Q: What chemical problem does this site pose for a binder?

A: The target, a cupin type-2 domain-containing protein from Candidatus Firestonebacteria, presents leucines and a proline among loop backbone groups and lysines. A binder has to cover the greasy patches without stranding the polar groups beside them. All structures and outcomes here are computed rather than measured, and real binding may differ.

Q: The target sequence is: MYLKKFKNGILLDRKTSINLELGLVKKKKDQLTALGLHLDEEEVYIVLKGKGRLLLGKKYKNVGPGTVVYVPAGVPHQFKALSNDFEYIYAATWPEELKKKKGSRS

The starting design, a 65-residue helical minibinder, is: GFTPEERANGRSIYLVLEKFAEDNGIPLRTKADLKRVIREYAKKYSKEVERLLMEQVDVIALFLN

Here is the predicted structure of the unmutated complex.
Amino acid sequence: MYLKKFKNGILLDRKTSINLELGLVKKKKDQLTALGLHLDEEEVYIVLKGKGRLLLGKKYKNVGPGTVVYVPAGVPHQFKALSNDFEYIYAATWPEELKKKKGSRS
Amino acid sequence: GFTPEERANGRSIYLVLEKFAEDNGIPLRTKADLKRVIREYAKKYSKEVERLLMEQVDVIALFLN
């Protein structure tokens, strides 16, 4: 059994999970993620606090607590924090090829 | 130079663009090719996606060849 309280950074990594990575991200107002684009990786984001703007494919959407985002493989995405307390969990799969290379999202 | 995080993100983007170029018969050997591929790929999405990809062109280019 694996139990972990939320902390900033990676919450589930390759030492514990074969296929999954989870992490907690905190951002201050106006901070941006790099544009993400992954060949075989699916991602889910769960917004916990604050307000953000999501770019997903062609669309922009404001997001807040309780928003769940699915990012299909191959779709460009970026968050911008619209508040100083913007916080979300990500969950991502990593493809077999990345497992062999000590795959990391960051 | 680039941080490990920046290089990892650049590689992730490169793999998508490489597959797109291969699937569409577009050359991808030089940085000029990479800029062309970015423009073609972004037509599916938006000018903002093109701009954001172009901002990372130098780190993506590390993976050419």
């Amino acid at each position: 059994m694996y139990l972990k309280k939320f902390k900033n950074g990676i919450l589930l990594d390759r030492k514990t999970s074969i296929n999954l990575e989870l992490g907690l991200v905190k951002k201050k107002k106006d901070q941006l993620t790099a544009l993400g684009l992954h060949l075989d990786e699916e991602e889910v984001y769960i917004v916990l606090k604050g307000k953000g703007r999501l770019l997903l494919g062609k669309k922009y959407k404001n997001v807040g607590p309780g928003t769940v985002v699915y990012v299909p493989a191959g779709v460009p995405h970026q968050f911008k924090a619209l508040s100083n307390d913007f916080e979300y969990i990500y969950a991502a799969t990593w493809p077999e090829e990345l497992k062999k290379k000590k795959g990391s999202r960051s | 130079g680039f941080t490990p995080e920046e290089r990892a993100n650049g590689r992730s983007i490169y793999l998508v663009l490489e597959k797109f170029a291969e699937d569409n018969g577009i050359p991808l050997r030089t940085k000029a090719d990479l800029k062309r591929v970015i423009r073609e790929y972004a037509k599916k999405y938006s000018k903002e996606v093109e701009r954001l990809l172009m901002e990372q062109v130098d780190v993506i280019a590390l993976f050419l060849n």

How do they meet?

A: The binder's first helix lies along the target loop from L35 to L39. Its second and third helices reach target G57, K58, G74, P76 and Q78, as well as that loop.

Q: Would you expect the binder mutation V49→I to loosen its hold on the target?

A: No, it is predicted to tighten it. In the third helix, valine touches only target P76. Isoleucine keeps that contact and reaches target L55 too, so its extra carbon probably buries more hydrophobic surface. This candidate becomes the running best.

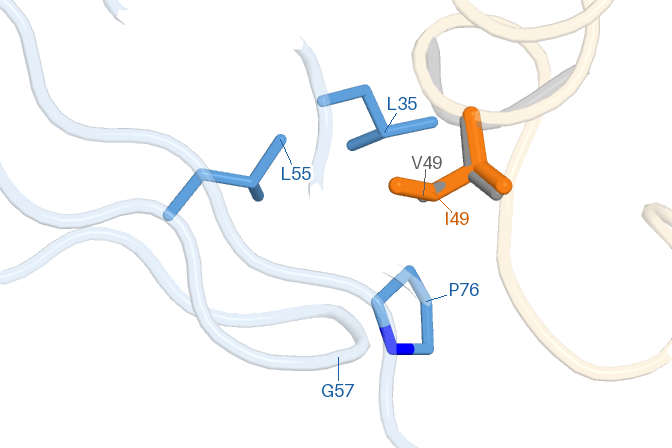
V49→I near target L55 and P76, with the old side chain gray, the new one orange and target residues blue. Throughout, dashed lines are the polar contacts of just the one model drawn; a bond that most other predictions lack is treated as absent in the text.

Q: Following Y45→Q, how does the binder compare with the running best?

A: It is predicted to bind worse. The second-helix tyrosine rests on target G57 and P76 and hydrogen-bonds to the G74 backbone. Glutamine retains only P76. Glycine and proline offer good seating for a flat ring, which may be what is missed. Tyrosine stays.

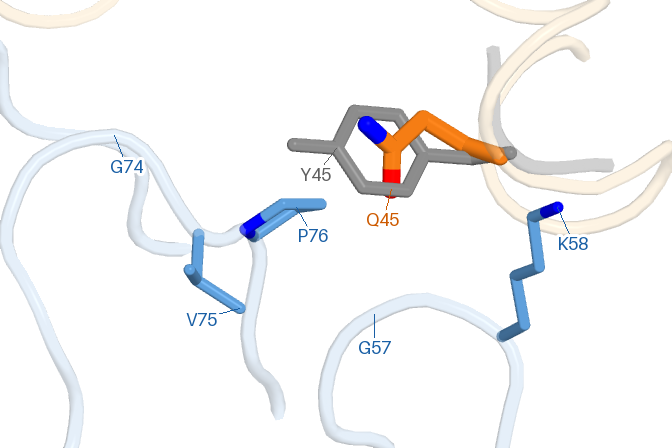
Y45→Q with target G57, G74 and P76.

Q: Estimate whether L52→F improves, impairs or maintains binding.

A: It likely impairs it severely, and is dropped. In the third helix, phenylalanine keeps leucine's contacts with target L35 and Q78 and adds L55, while binder E48 meets target Y60. Those gains do not explain the result, though the rigid ring may fit awkwardly.

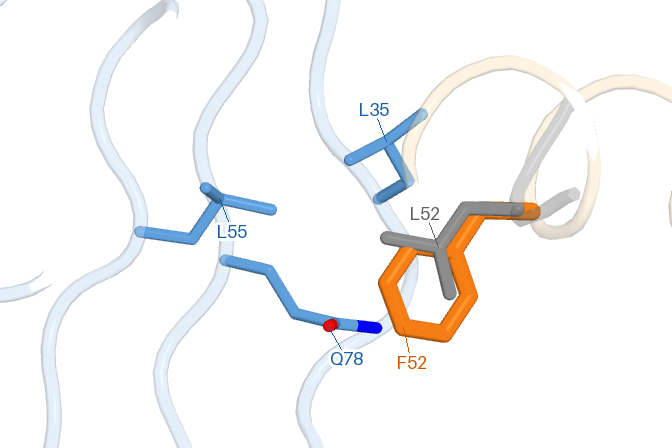
L52→F with target L35, L55 and Q78.

Q: Would you expect K44→M + L52→F to loosen the hold?

A: Yes, the predicted hold loosens, though less than with L52→F alone. The ring again adds target L55, and methionine in the second helix only grazes target K58, as lysine does. The contacts leave the milder loss unexplained. Neither mutation is kept.

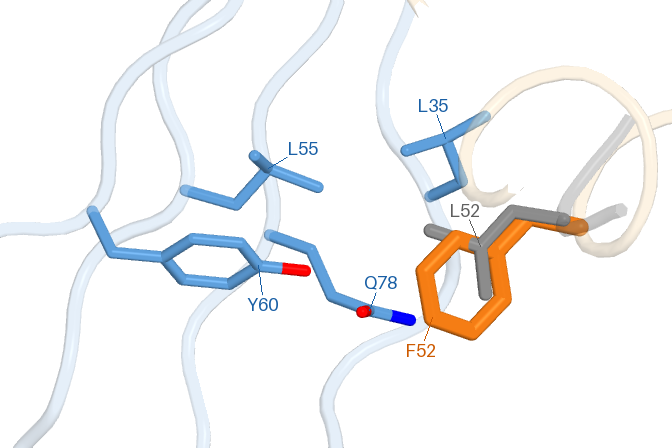
L52→F with target L35, L55, Y60 and Q78.

Q: How does K19→Y + L53→F compare with the running best?

A: Predicted binding is far worse, with no reliable placement on the target. In the running best, binder K19 lies against target L39, and binder L53 against target L35. Either new ring could crowd that loop, but the pair does not reveal which.

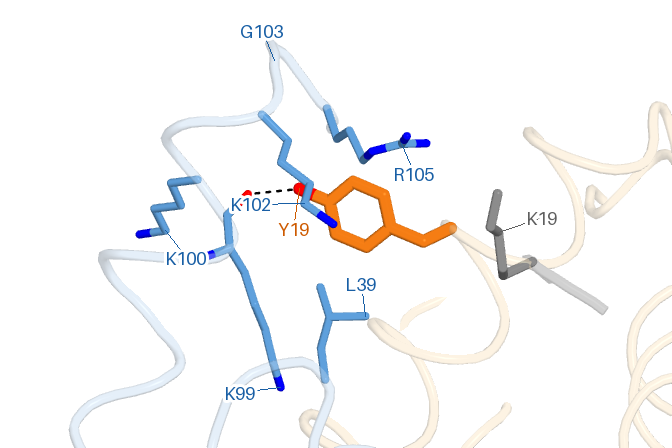
K19→Y with target L39, K99 and K100.

Q: Does R11→K + K44→M improve, impair or maintain binding?

A: It likely maintains it. Position 11, in the first helix, has no lasting target contact with either positive side chain, and position 44 still just brushes target K58. Both appear peripheral, and the running best is unchanged.

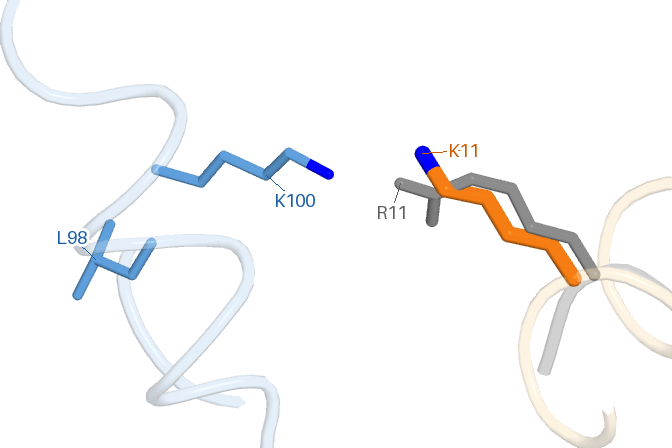
R11→K with target L98 and K100.

Q: Would Y45→E + L52→F loosen the hold?

A: Yes, drastically in the prediction, which finds no dependable binding arrangement. L52→F is already costly alone. Glutamate also replaces the ring covering target G57 and P76 with a charge, plausibly a poor match for that surface. Both are discarded.

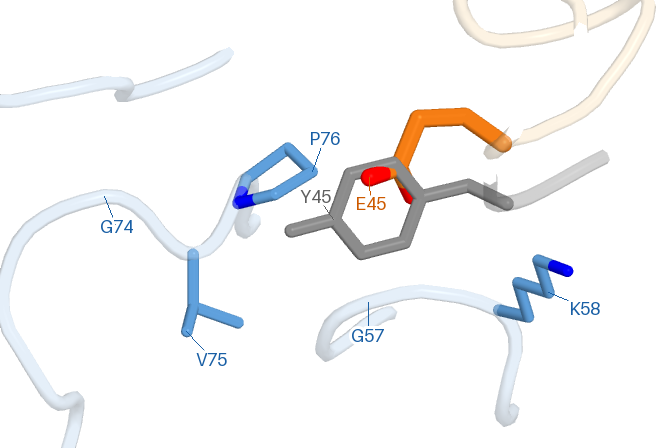
Y45→E with target G57, G74 and P76.

Q: Following I13→L + I49→V, how does the binder compare?

A: It is expected to bind worse. Leucine at 13, in the first helix, touches target L37 as isoleucine does, while valine at 49 gives up target L55. The first candidate showed the value of I49, so that reversal is the likelier cause. Both isoleucines stay.

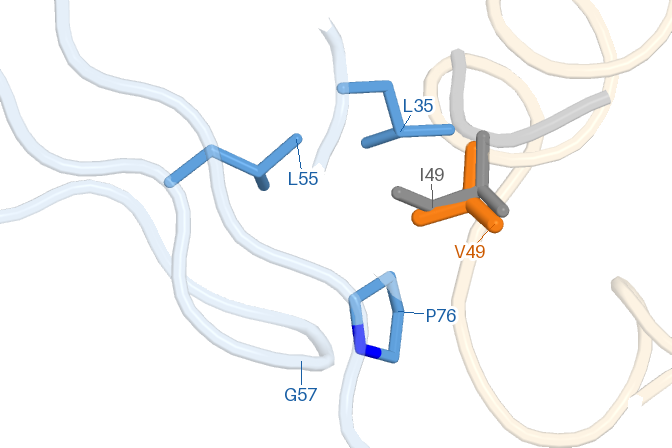
I49→V with target L55 and P76.

Q: What is your estimate for K44→Q + S46→M?

A: Binding likely improves. Serine 46, in the binder loop between the second and third helices, has no stable contact, whereas methionine lies across target L55, K58 and Y60. Binder E48 also gains target L55, and Q44 merely skims target K58. The long, flexible methionine plausibly fills an unused hydrophobic patch, though neither mutation is tested alone. Both enter the running best.

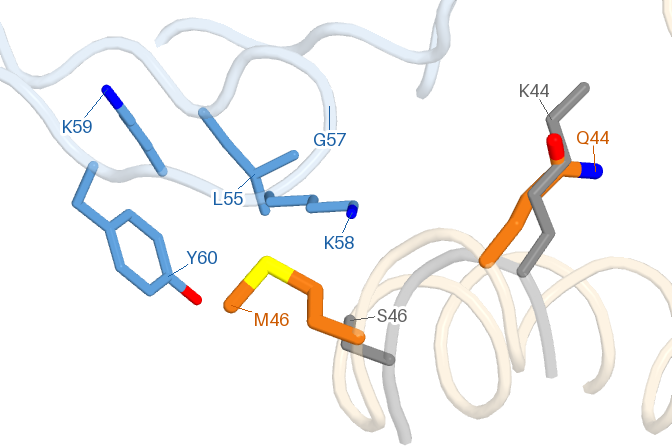
K44→Q + S46→M with target L55, K58 and Y60.

Q: Would you expect Y45→F to loosen the hold?

A: Yes, the modelled hold weakens, so tyrosine stays. Both rings sit on target G57 and P76, and tyrosine's earlier hydrogen bond to target G74 is not evident in this running best. The hydroxyl seems to matter, but the contacts do not say why.

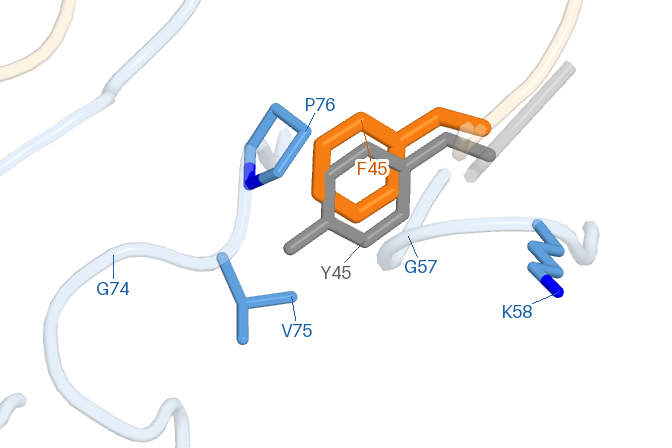
Y45→F with target G57, G74 and P76.

Q: How does I13→Q compare with the running best?

A: It is predicted to bind comparably. Glutamine still leans on target L37 and adds a hydrogen bond to the target L35 backbone, but binder N9 loses its own bond there. One bond apparently substitutes for the other, and the mutation is not adopted.

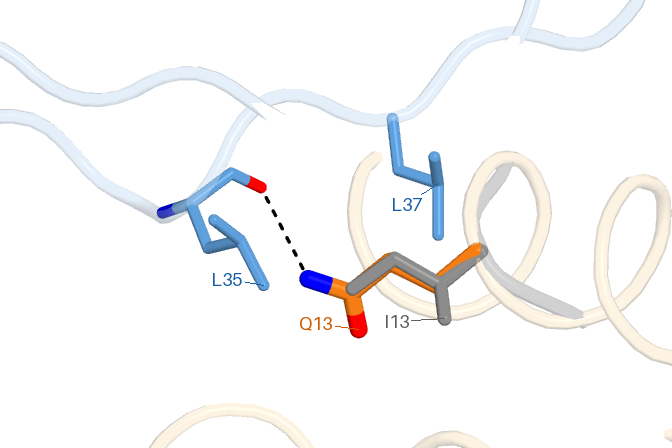
I13→Q with target L35 and L37.

Q: Estimate the effect of Y41→M + E48→M.

A: It likely impairs binding greatly, leaving no trustworthy model of the complex. The pair removes the second-helix ring that touches target L37 and bonds to the G74 backbone, along with the third-helix acid beside target L55. Either loss could be responsible, and both residues stay.

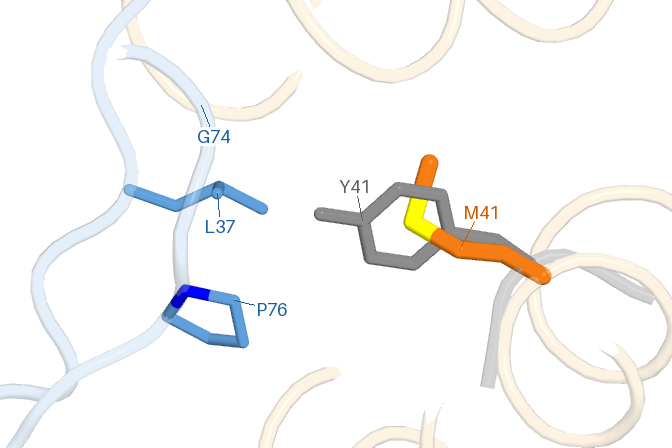
Y41→M, laid onto the earlier design's pose, with target L37, G74 and P76.

Q: Would S12→F + Y45→V loosen the hold?

A: Yes, the predicted loss is large, and the binder's position becomes uncertain. Binder S12 hydrogen-bonds to target H38 and the L37 backbone, which a phenylalanine side chain cannot do. Valine is probably too short to span target G57 and P76. Their effects cannot be separated, and neither is kept.

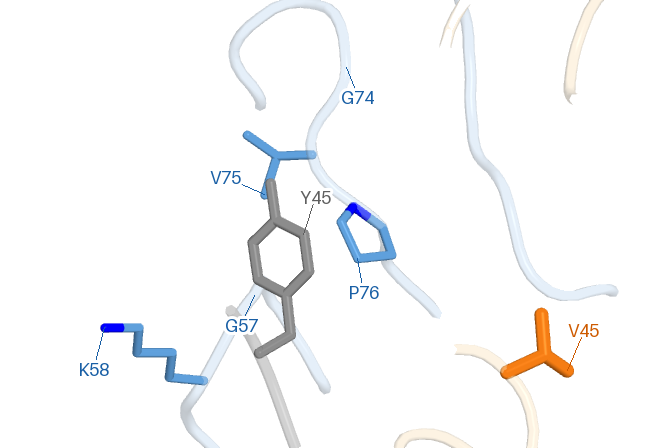
Y45→V, laid onto the earlier design's pose, with target G57 and P76.

Q: Following R11→Y + V16→L, how does the binder compare?

A: It is predicted to bind worse, and is set aside. Position 11 remains free of the target. In the first helix, V16 nestles against target L37, H38 and L39, while leucine trades H38 for G74. Compact valine may suit this loop better, though the tyrosine could contribute to the loss.

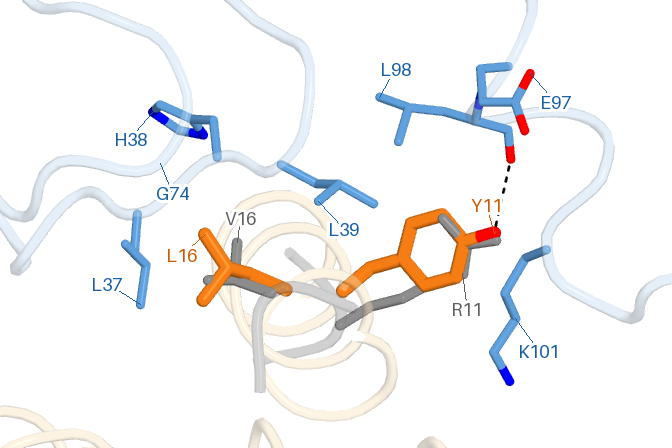
R11→Y + V16→L with target L37, H38, L39 and G74.

Q: Does Y41→F + E48→D improve, impair or maintain binding?

A: It likely improves it. Phenylalanine keeps target L37 but gives up the bond to the G74 backbone. Aspartate leaves target L55 to pack against and hydrogen-bond with target Y60, and binder M46 gains target K59. The shorter acid may be better placed to accept the tyrosine's hydrogen bond, but credit belongs to the pair, which joins the running best.

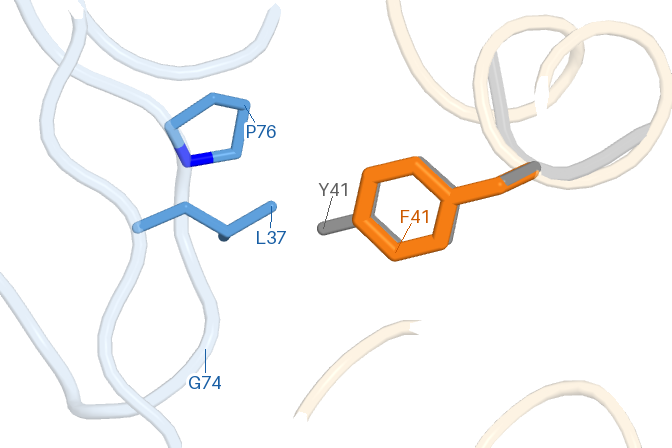
Y41→F with target L37, G74 and P76.

Q: Would you expect Y45→W + I49→P to loosen the hold?

A: Yes, predicted binding falls sharply. Tryptophan adds target V75, but proline loses target L55, and binder M46 loses target L55 and K59. New bonds from binder I13 and Q56 to the target backbone evidently do not compensate. Proline may distort the third helix, or the larger ring may shift the binder. Neither is retained.

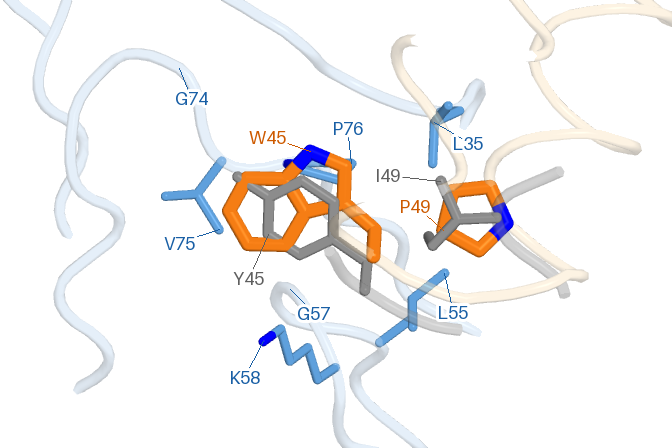
Y45→W + I49→P with target L55, G57, V75 and P76.

Q: How does R11→K + F63→L compare with the running best?

A: Its predicted binding is comparable. Binder R11 gives up only a glancing touch on target L98, and position 63, late in the third helix, engages the target with neither side chain. The running best stands.

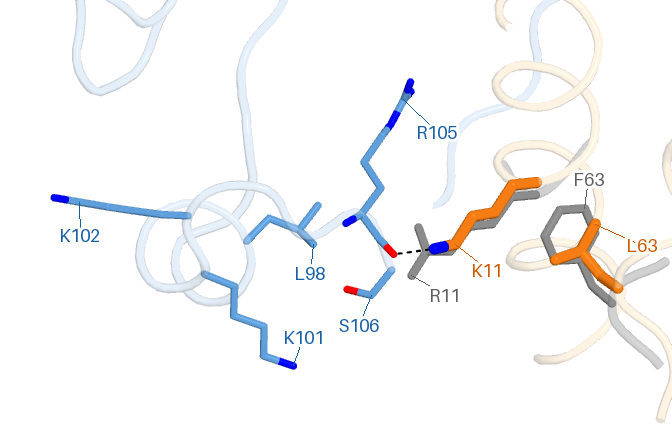
R11→K + F63→L with target L98 and K101.

Q: What is your estimate for Y14→D + M46→H?

A: Binding is likely maintained. Position 14, in the first helix, stays off the interface. Histidine keeps target L55, K58 and Y60, loses K59, and forms a backbone-to-backbone hydrogen bond with target G57. That may be an even trade, and neither mutation is carried forward.

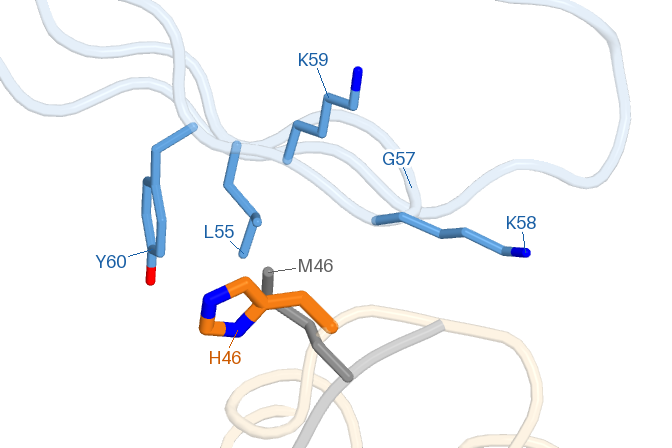
M46→H with target L55, G57, K58 and Y60.

Q: Would Y45→Q + D48→F loosen the hold?

A: Yes, greatly in the prediction, with no convincing bound arrangement. Y45→Q is unfavorable alone, and phenylalanine at 48 cannot reproduce aspartate's hydrogen bond to target Y60. The two losses may compound, and both mutations are dropped.

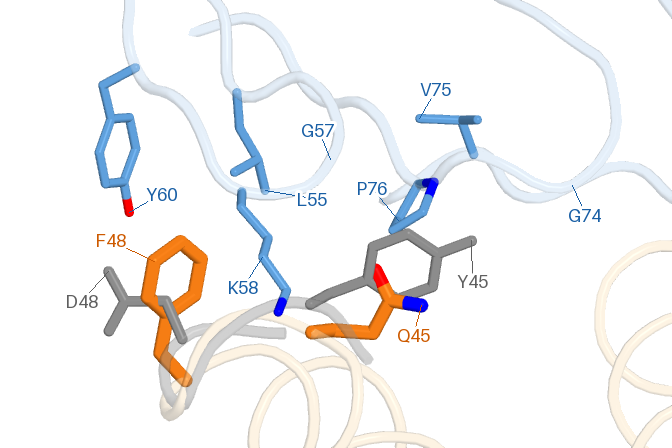
Y45→Q + D48→F with target G57, Y60 and P76.

Q: Which design is best overall?

A: The one carrying Y41→F + K44→Q + S46→M + E48→D + V49→I. It is predicted to bind far better than the start, with a confidently modelled interface.

Its sequence is: GFTPEERANGRSIYLVLEKFAEDNGIPLRTKADLKRVIREFAKQYMKDIERLLMEQVDVIALFLN

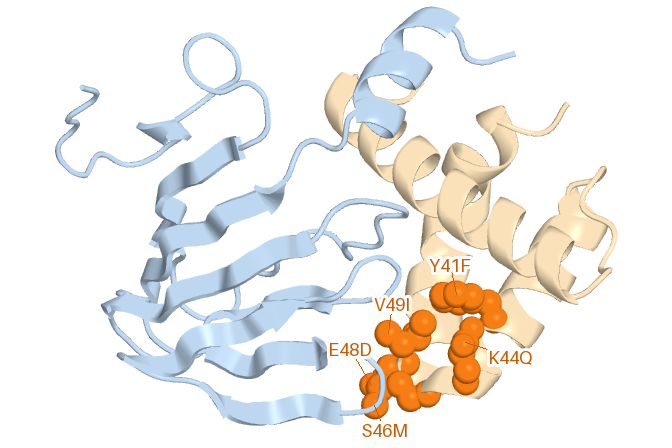
The final complex, with the target pale blue, the binder pale orange and side chains that differ from the start as orange spheres.

Q: What does this target want from a binder?

A: Along the target's L35 to L39 loop, the predictions favor hydrogen-bonding side chains at binder 9 and 12, a compact valine at 16, and packing from I13, L15, K19, F41, L52 and L53. Position 13 also accepts glutamine.

On the neighboring patch, they favor tyrosine at binder 45 over target G57 and P76, and isoleucine at 49 bridging target L55 and P76. Binder 46 suits a side chain that reaches target L55 and Y60, such as methionine or histidine, and 48 suits an aspartate bonding to that tyrosine, at least alongside F41. Binder positions 11, 14, 44 and 63 look more tolerant.

The predictions argue against replacing Y45, shortening I49 or putting phenylalanine at 52 and, less certainly, against rings at 12, 19, 48 or 53. Added bulk seems to help where it fills open surface, but extra contacts alone do not ensure better predicted binding.